# Nanobody design against archaeal A-type ATP synthase subunit F

Target, A-type ATP synthase subunit F from Archaea: MAKEQVGNIAVVGERALVLGFRLIGVENSFMAEGKKGVEKLLELYKSKKYSLIMASENIKSDMDRKMLDTIETSTNPLVVFIPLPGGKEEESVSELAKRILGVDISG

Starting nanobody, numbered sequentially along the chain: EVQLVESGGGLVQPGGSLTLSCAASGFTFSLSRMAWYRQAPGKKRELVAGITIGGGTSYMDSVKGRFTISRDNAKNSVYLQMNSLRAEDTAVYYCARHTVDLKRNKFYIHWGQGTLVTVSS

In silico complex, binder last:
């Protein structure tokens, strides 16, 4: 019998990423980039309010190695970095959710 | 009910290889992100590798180039090929399912009982 863990979702990243997730109903989506993106990611991580944080991969490049190692091995919250092609004209929100998360349609 | 059954663990020498398998049931496997976690004695469980529904993969830095996650949707199975094993890879390995309920803003992790991998001379 599989063990279940459940929690809330947050998103942090560029405007295009955040607006896409807000459109599909992820209400805890925060616009922040660069060093401010790192600060927001750490705030969300330390808050203990979320079980999944989806962060733009561009934020990853601004993090020091020790902090990145801590975040990448975390199981609660799970932090997933989302690779984007770098433009505003992106795959649909549905395609992004499928690519990154594996959407499960619960009956 | 969700079931995840790991197999393939065992004792192996440093530099050796093992393939872990996970048979899944009780959910639509092709619509779930799958992952492998591991937990060494006295340590917190850590994410080792993940694979999306489209086959995109991710790995923790210490296993990149040595471990390969894969999936077979026809067999409802996920695999972890582990090469160039080191003593620090010794742990219980857990198959995991990640799923998101966007309407409820909820993230779920389900994982099985685990399979032990021991890397020792």
């Amino acid at each position: 019998m599989a063990k279940e863990q459940v929690g809330n979702i947050a998103v942090v990243g560029e405007r295009a990423l955040v607006l896409g997730f807000r459109l599909i109903g992820v209400e805890n989506s925060f616009m922040a980039e660069g060093k401010k993106g790192v600060e927001k990611l750490l705030e969300l991580y330390k808050s203990k309010k979320y079980s999944l944080i989806m962060a733009s991969e561009n934020i990853k490049s601004d993090m020091d190695r020790k902090m990145l190692d801590t975040i990448e091995t975390s199981t609660n919250p799970l932090v997933v970095f989302i690779p984007l092609p770098g433009g505003k004209e992106e795959e649909s929100v549905s395609e992004l959710a499928k690519r990154i998360l594996g959407v499960d349609i619960s009956g | 009910e969700v079931q995840l059954v790991e197999s393939g663990g065992g004792l192996v020498q440093p530099g050796g290889s093992l393939t872990l398998s996970c048979a899944a049931s009780g959910f639509t496997f092709s619509l779930s992100r799958m992952a492998w976690y591991r937990q060494a004695p006295g340590k917190k469980r850590e994410l080792v590798a993940g694979i999306t529904i489209g086959g995109g993969t991710s790995y923790m830095d210490s296993v990149k180039g040595r471990f390969t996650i894969s999936r077979d949707n026809a067999k409802n199975s996920v695999y972890l090929q582990m090469n160039s094993l080191r003593a620090e890879d010794t742990a219980v390995y857990y198959c995991a399912r990640h799923t998101v309920d966007l309407k409820r803003n909820k993230f779920y992790i389900h994982w099985g009982q685990g399979t032990l991998v021991t890397v020792s001379s």

Every structure here was predicted, and every outcome was computed from the modelled interface rather than measured.

## Trial 1: Ile53 to Thr, Phe107 to Tyr

With Thr53 in CDR2 and Tyr107 in CDR3, the nanobody ranked worse than its parent, the starting design. Ile53 had rested on target Gly102. Phe107 had paired its backbone with target Gly7 and packed against target Ile9, Ser51, Leu52 and Leu78. A hydroxyl may suit that largely nonpolar patch poorly, but the variant could not be placed reliably, and either change could have been responsible.

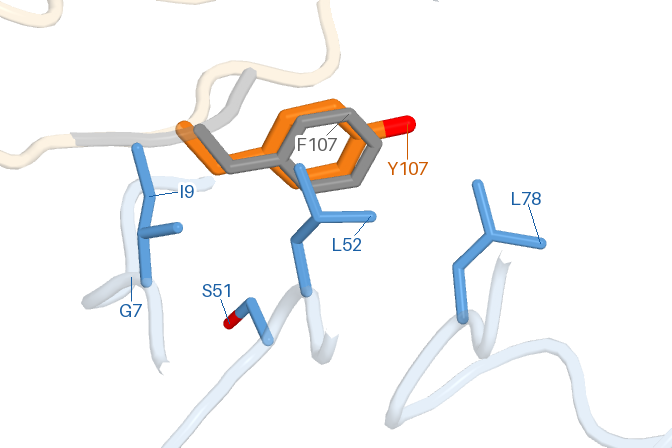
Phe107 to Tyr, with the old side chain gray, the new one orange, and target Gly7, Ile9, Ser51, Leu52 and Leu78 blue. Dashes in these pictures mark polar contacts in a single prediction; a bond that most other predictions lack is treated as absent in the text.

## Trial 2: Tyr108 to Lys

Lysine at CDR3 position 108 lowered predicted affinity. Like the tyrosine, it lay against target Glu4 and Val6, but its positive charge found no salt bridge. Elsewhere, binder Val2 lost its backbone hydrogen bond and packing with target Ala2, and binder Lys106 came off target Val6.

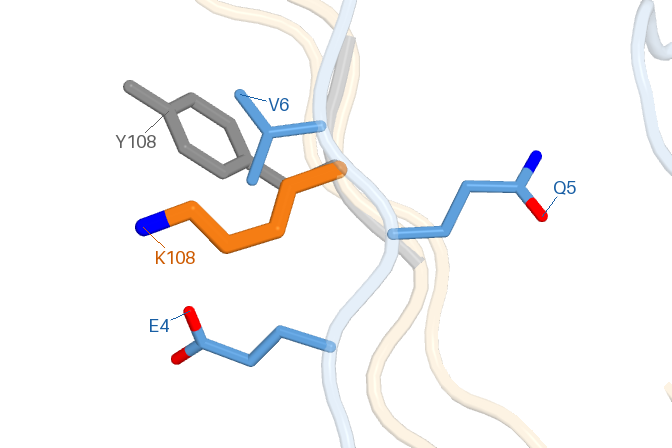
Tyr108 to Lys beside target Glu4, Gln5 and Val6.

## Trial 3: Thr52 to Glu, Phe107 to Leu

The Glu52 and Leu107 variant scored far below the parent and had no dependable pose. Thr52, in CDR2, had only grazed target Arg99 and Ile100. Leucine is hydrophobic but may have filled the space left by the Phe107 ring poorly, although the added charge at binder position 52 could also have mattered.

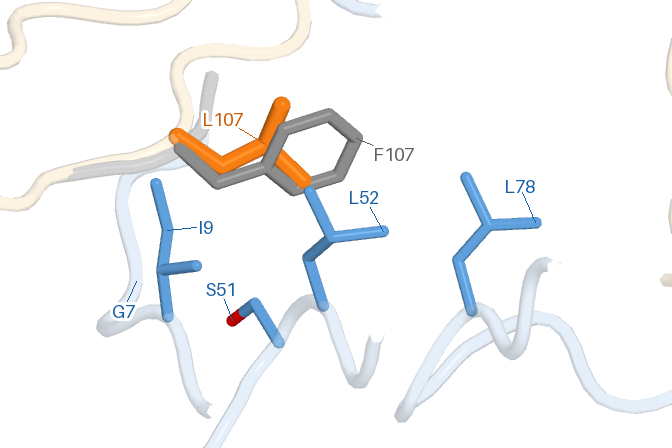
Phe107 to Leu among target Ile9, Ser51, Leu52 and Leu78.

## Trial 4: Thr99 to Arg, Leu102 to Gly, Asn105 to His

Together, Arg99, Gly102 and His105 in CDR3 came out behind in the prediction. His105 hydrogen-bonded to the backbone of target Gly25 and packed against Gly25 and Glu27, in a loop the asparagine had merely brushed. However, glycine gave up the packing of binder Leu102 on target Ile24, and binder Val100 lost target Leu101. Position 99 made no consistent contact before or after. The lost hydrophobic packing plausibly outweighed the new bond.

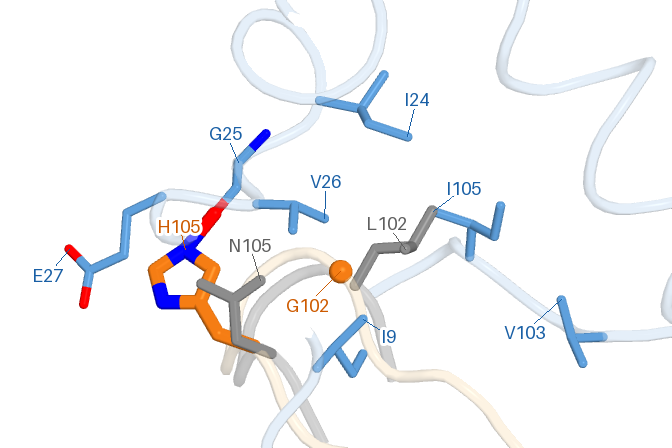
Asn105 to His and Leu102 to Gly near target Ile24, Gly25, Val26 and Glu27.

## Trial 5: Ser32 to Ile, Phe107 to Asp

Predicted affinity was far lower with Ile32 and Asp107, and no reliable complex emerged. Ser32, in CDR1, had scarcely reached target Gly102. The likelier cause was therefore the aspartate, since a short charged group is costly to bury beside target Ile9, Leu52 and Leu78.

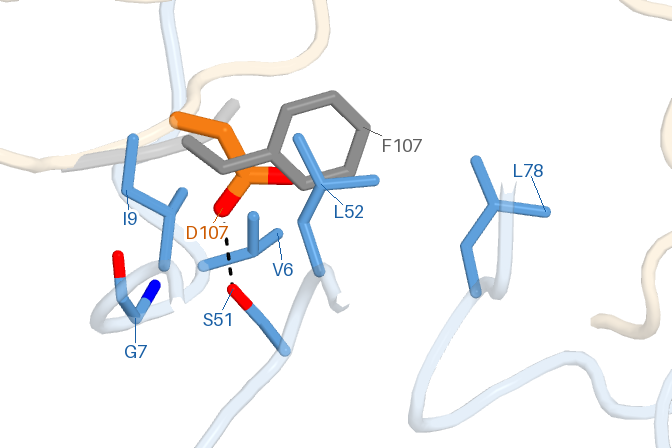
Phe107 to Asp with target Gly7, Ile9, Leu52 and Leu78.

## Trial 6: Tyr108 to Trp

Tryptophan at position 108 ranked far worse than the parent. Tyrosine had packed against target Glu4 and Val6, and the larger ring may not have fitted along that strand. The variant's placement was too uncertain to confirm this.

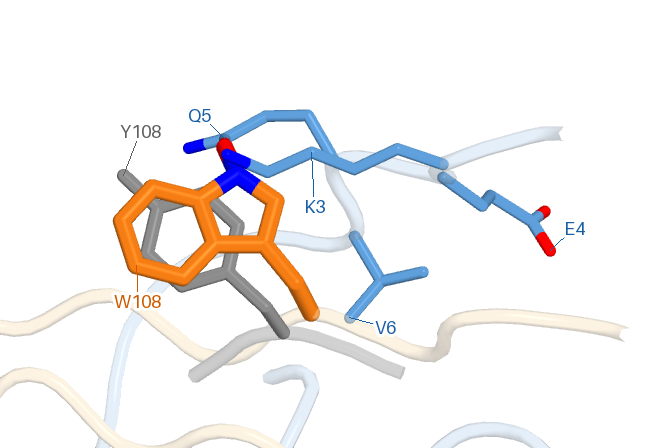
Tyr108 to Trp alongside target Lys3 through Val6.

## Trial 7: Asn105 to Gln

Glutamine at position 105 raised predicted affinity, and this design became the parent. Where asparagine had made only glancing contact, Gln105 hydrogen-bonded to the backbone of target Gly25 and Glu27 and packed against Glu27. One extra methylene apparently brought the amide within reach of the loop. The gain came even though binder Phe107 lost its packing on target Ile9.

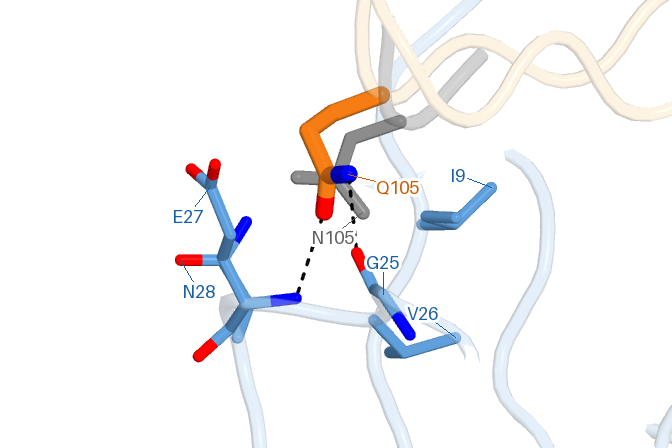
Asn105 to Gln beside target Gly25, Val26 and Glu27.

## Trial 8: Tyr108 to Lys, His110 to Thr

Lys108 paired with Thr110 scored above the parent, and both changes were kept. The lysine formed a salt bridge with target Glu4 while still lying against Val6. Thr110, also in CDR3, kept the histidine's packing on target Glu4 but not its hydrogen bond.

Nearby, binder Gln105 gained a backbone pairing with target Ile9, and binder Phe107 regained Ile9 and hydrogen-bonded through its backbone to target Ser51. Binder Val2 and Ile53 lost their contacts. Lys108 had ranked worse in trial 2, so its value seemed to depend on its neighbours. The smaller Thr110 may have freed target Glu4 for the salt bridge, though Gln105 was also new since then.

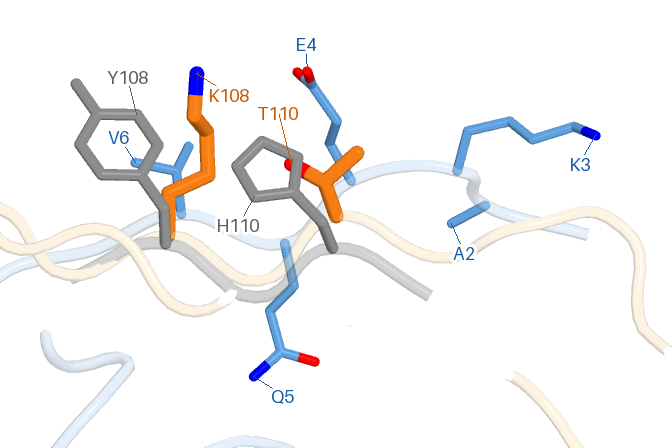
Tyr108 to Lys and His110 to Thr along target Ala2 through Val6.

## Trial 9: Phe107 to Val, Thr110 to Arg

Combining Val107 with Arg110 left the design far behind in the prediction, without a trustworthy pose. Valine was probably too short to span the target's hydrophobic patch as the ring had. Arginine may also have crowded target Glu4, where the threonine had sat.

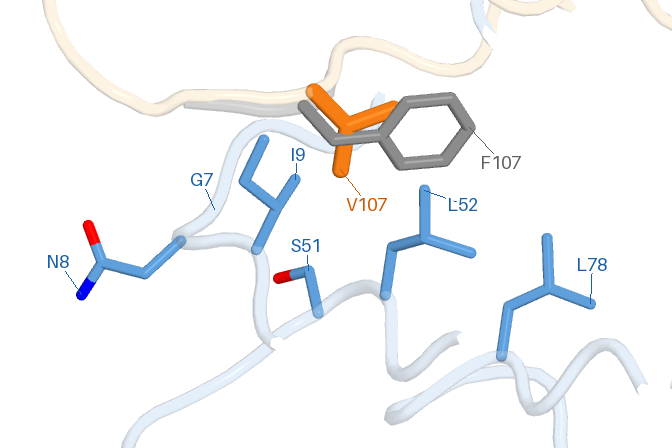
Phe107 to Val among target Ile9, Ser51, Leu52 and Leu78.

## Trial 10: Leu31 to Gln, Arg33 to Lys, Lys106 to Glu

The design carrying Gln31, Lys33 and Glu106 ranked better and became the parent. In CDR1, position 31 still had no stable contact, and position 33 still only skimmed target Ile100. In CDR3, Glu106 stayed against target Val6 but lost the lysine's packing on target Gly7 and hydrogen bond to Asn8. Binder Ile53 returned to target Gly102. These contacts did not clearly explain the gain.

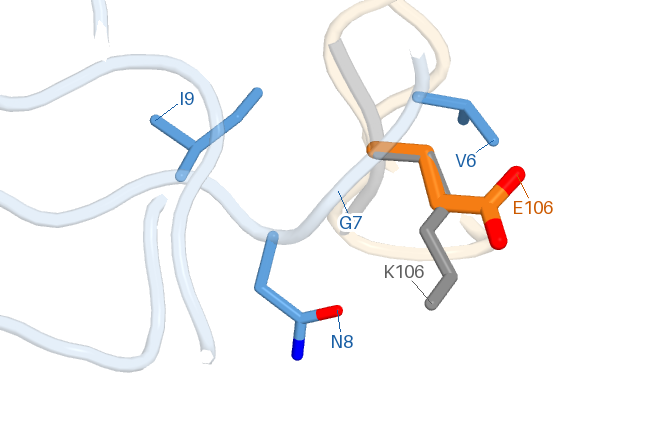
Lys106 to Glu beside target Val6, Gly7 and Asn8.

## Trial 11: Glu106 to Lys

Restoring lysine at position 106 left predicted affinity about the same, so the parent kept Glu106. The packing on target Gly7 and the hydrogen bond to target Asn8 returned without evident benefit. This suggested that the gain in trial 10 came from one or both CDR1 changes.

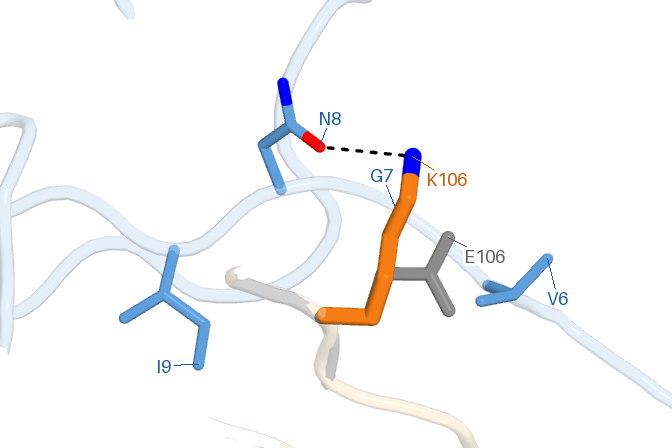
Glu106 to Lys along target Val6 through Ile9.

## Trial 12: Phe107 to Tyr, Ile109 to Gln

With Tyr107 and Gln109, the design scored below the parent. Tyrosine reproduced the phenylalanine's contacts. Gln109, in CDR3, retained the backbone pairing with target Gln5 but traded the isoleucine's packing there for a hydrogen bond to the backbone of target Thr75. In the binder framework, Arg45 lost its backbone hydrogen bond to target Thr75, and Leu47 came off target Leu78. This pointed toward position 109, without excluding a cost from the tyrosine.

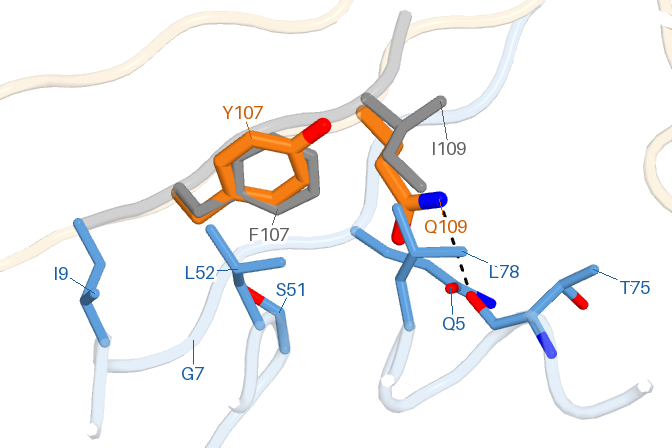
Phe107 to Tyr and Ile109 to Gln with target Gln5, Ile9, Thr75 and Leu78.

## Trial 13: Val100 to Pro, Ile109 to Val, Thr110 to Val

Pro100, Val109 and Val110 together gave a far lower predicted affinity. Proline hardly touched target Leu101, against which Val100 had packed. Val109 kept the contacts with target Gln5, and Val110 lay against target Ala2 and Glu4, but the nanobody shifted. Its Arg45 and Leu47 again lost their contacts, and its Trp111 no longer packed against target Glu4. A stiffer CDR3 or a smaller side chain at 109 could have caused the shift.

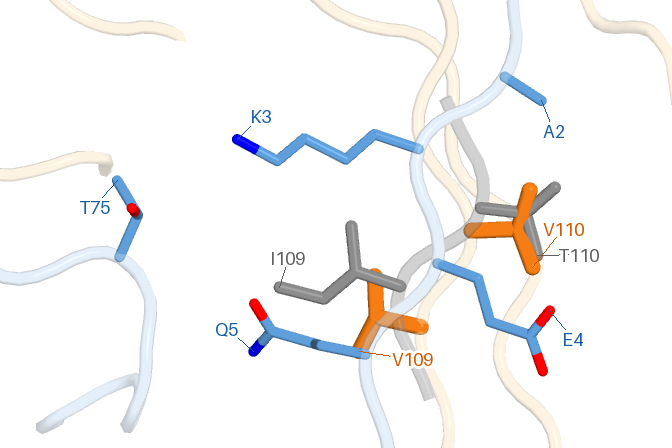
Ile109 to Val and Thr110 to Val near target Ala2, Glu4, Gln5 and Thr75.

## Trial 14: Ile53 to Lys

Lysine at position 53 ranked about level with the parent and was not kept. It lost the isoleucine's packing on target Gly102 and found no lasting partner, while binder Gln113 picked up target Met1. The CDR2 contact thus appeared to contribute little.

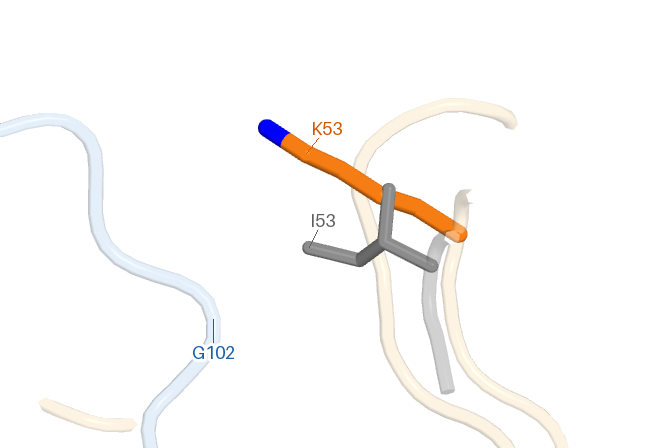
Ile53 to Lys near target Gly102.

## Trial 15: Gln105 to His, Glu106 to Val, Phe107 to Trp

The His105, Val106 and Trp107 variant came out far behind in the prediction and could not be positioned with confidence. The replaced stretch had paired with the backbone of target Gly7 and Ile9 and held the loop around target Gly25. Tryptophan may have been too bulky for the phenylalanine's site, but its effect could not be separated from the others.

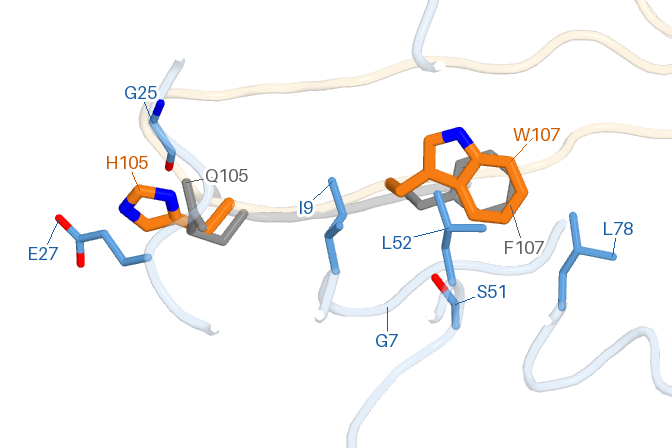
Phe107 to Trp and Gln105 to His with target Ile9, Gly25, Glu27, Leu52 and Leu78.

## Trial 16: Gln105 to Ala, Thr110 to Lys

Ala105 with Lys110 ranked worse than the parent. Alanine preserved the backbone pairing with target Ile9 but lost the glutamine's hydrogen bonds and packing across target Gly25 to Glu27. Lys110 only brushed target Lys3 and Glu4, giving up the threonine's packing. New contacts from binder Arg45, Leu102 and Trp111 evidently did not compensate.

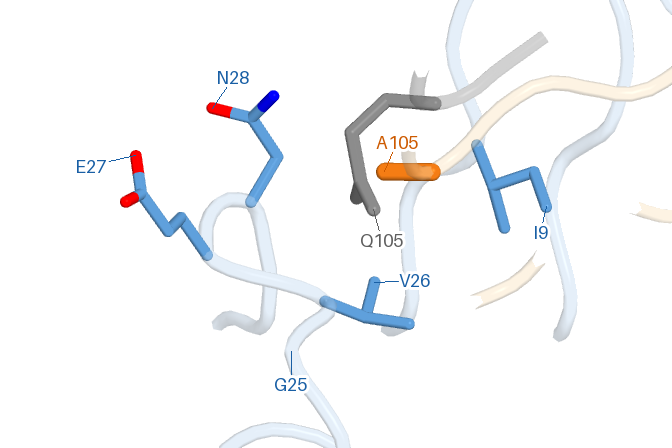
Gln105 to Ala beside target Ile9, Gly25, Val26 and Glu27.

## Trial 17: Ile109 to His

Histidine at position 109 scored far below the parent. It kept the backbone pairing and packing with target Gln5 and even added a hydrogen bond to it. Binder Lys44 also gained a salt bridge with target Glu72. However, binder Tyr37 and Arg45 lost target Thr75, and binder Leu47 lost target Leu78. All three variants at 109 lost those Arg45 and Leu47 contacts, suggesting that isoleucine helped seat the framework against the target.

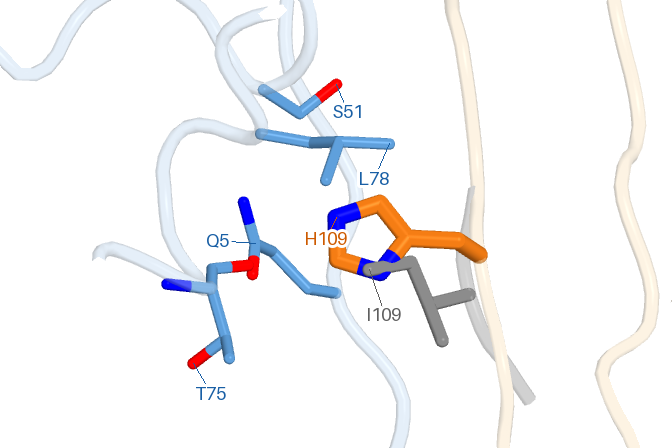
Ile109 to His with target Gln5, Ser51, Thr75 and Leu78.

## The final design and what the predictions favored

The design from trial 10 was the best overall and ranked far better than the start. It carried Leu31 to Gln, Arg33 to Lys, Asn105 to Gln, Lys106 to Glu, Tyr108 to Lys and His110 to Thr.

Final nanobody: EVQLVESGGGLVQPGGSLTLSCAASGFTFSQSKMAWYRQAPGKKRELVAGITIGGGTSYMDSVKGRFTISRDNAKNSVYLQMNSLRAEDTAVYYCARHTVDLKRQEFKITWGQGTLVTVSS

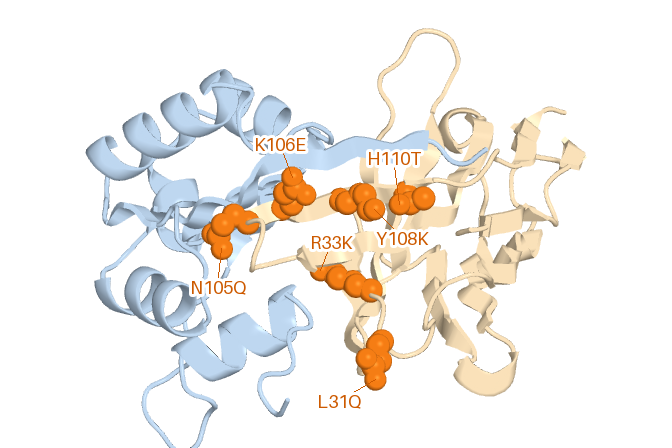
The final complex, with the target pale blue, the binder pale orange and side chains that differ from the start as orange spheres.

The predictions favored a binder that ran alongside the target's N-terminal strand, with binder residues 105, 107, 109 and 111 pairing backbone to backbone with target Ile9, Gly7, Gln5 and Lys3. They favored glutamine at 105 to reach the backbone of the target's Gly25 loop, and phenylalanine at 107 to cover target Ile9, Leu52 and Leu78. Lysine at 108 suited target Glu4 when accompanied by Gln105 and a small threonine at 110. Isoleucine at 109 went with a framework that held target Thr75 and Leu78. Binder positions 53 and 106 tolerated the substitutions tested singly.

The predictions argued most directly against tryptophan at 108 and histidine at 109. Every design that replaced Phe107, Val100 or Leu102, or put a long basic side chain at 110, also fell behind, though always with other changes present. Added hydrogen bonds tended not to raise predicted affinity when they cost the framework its contacts.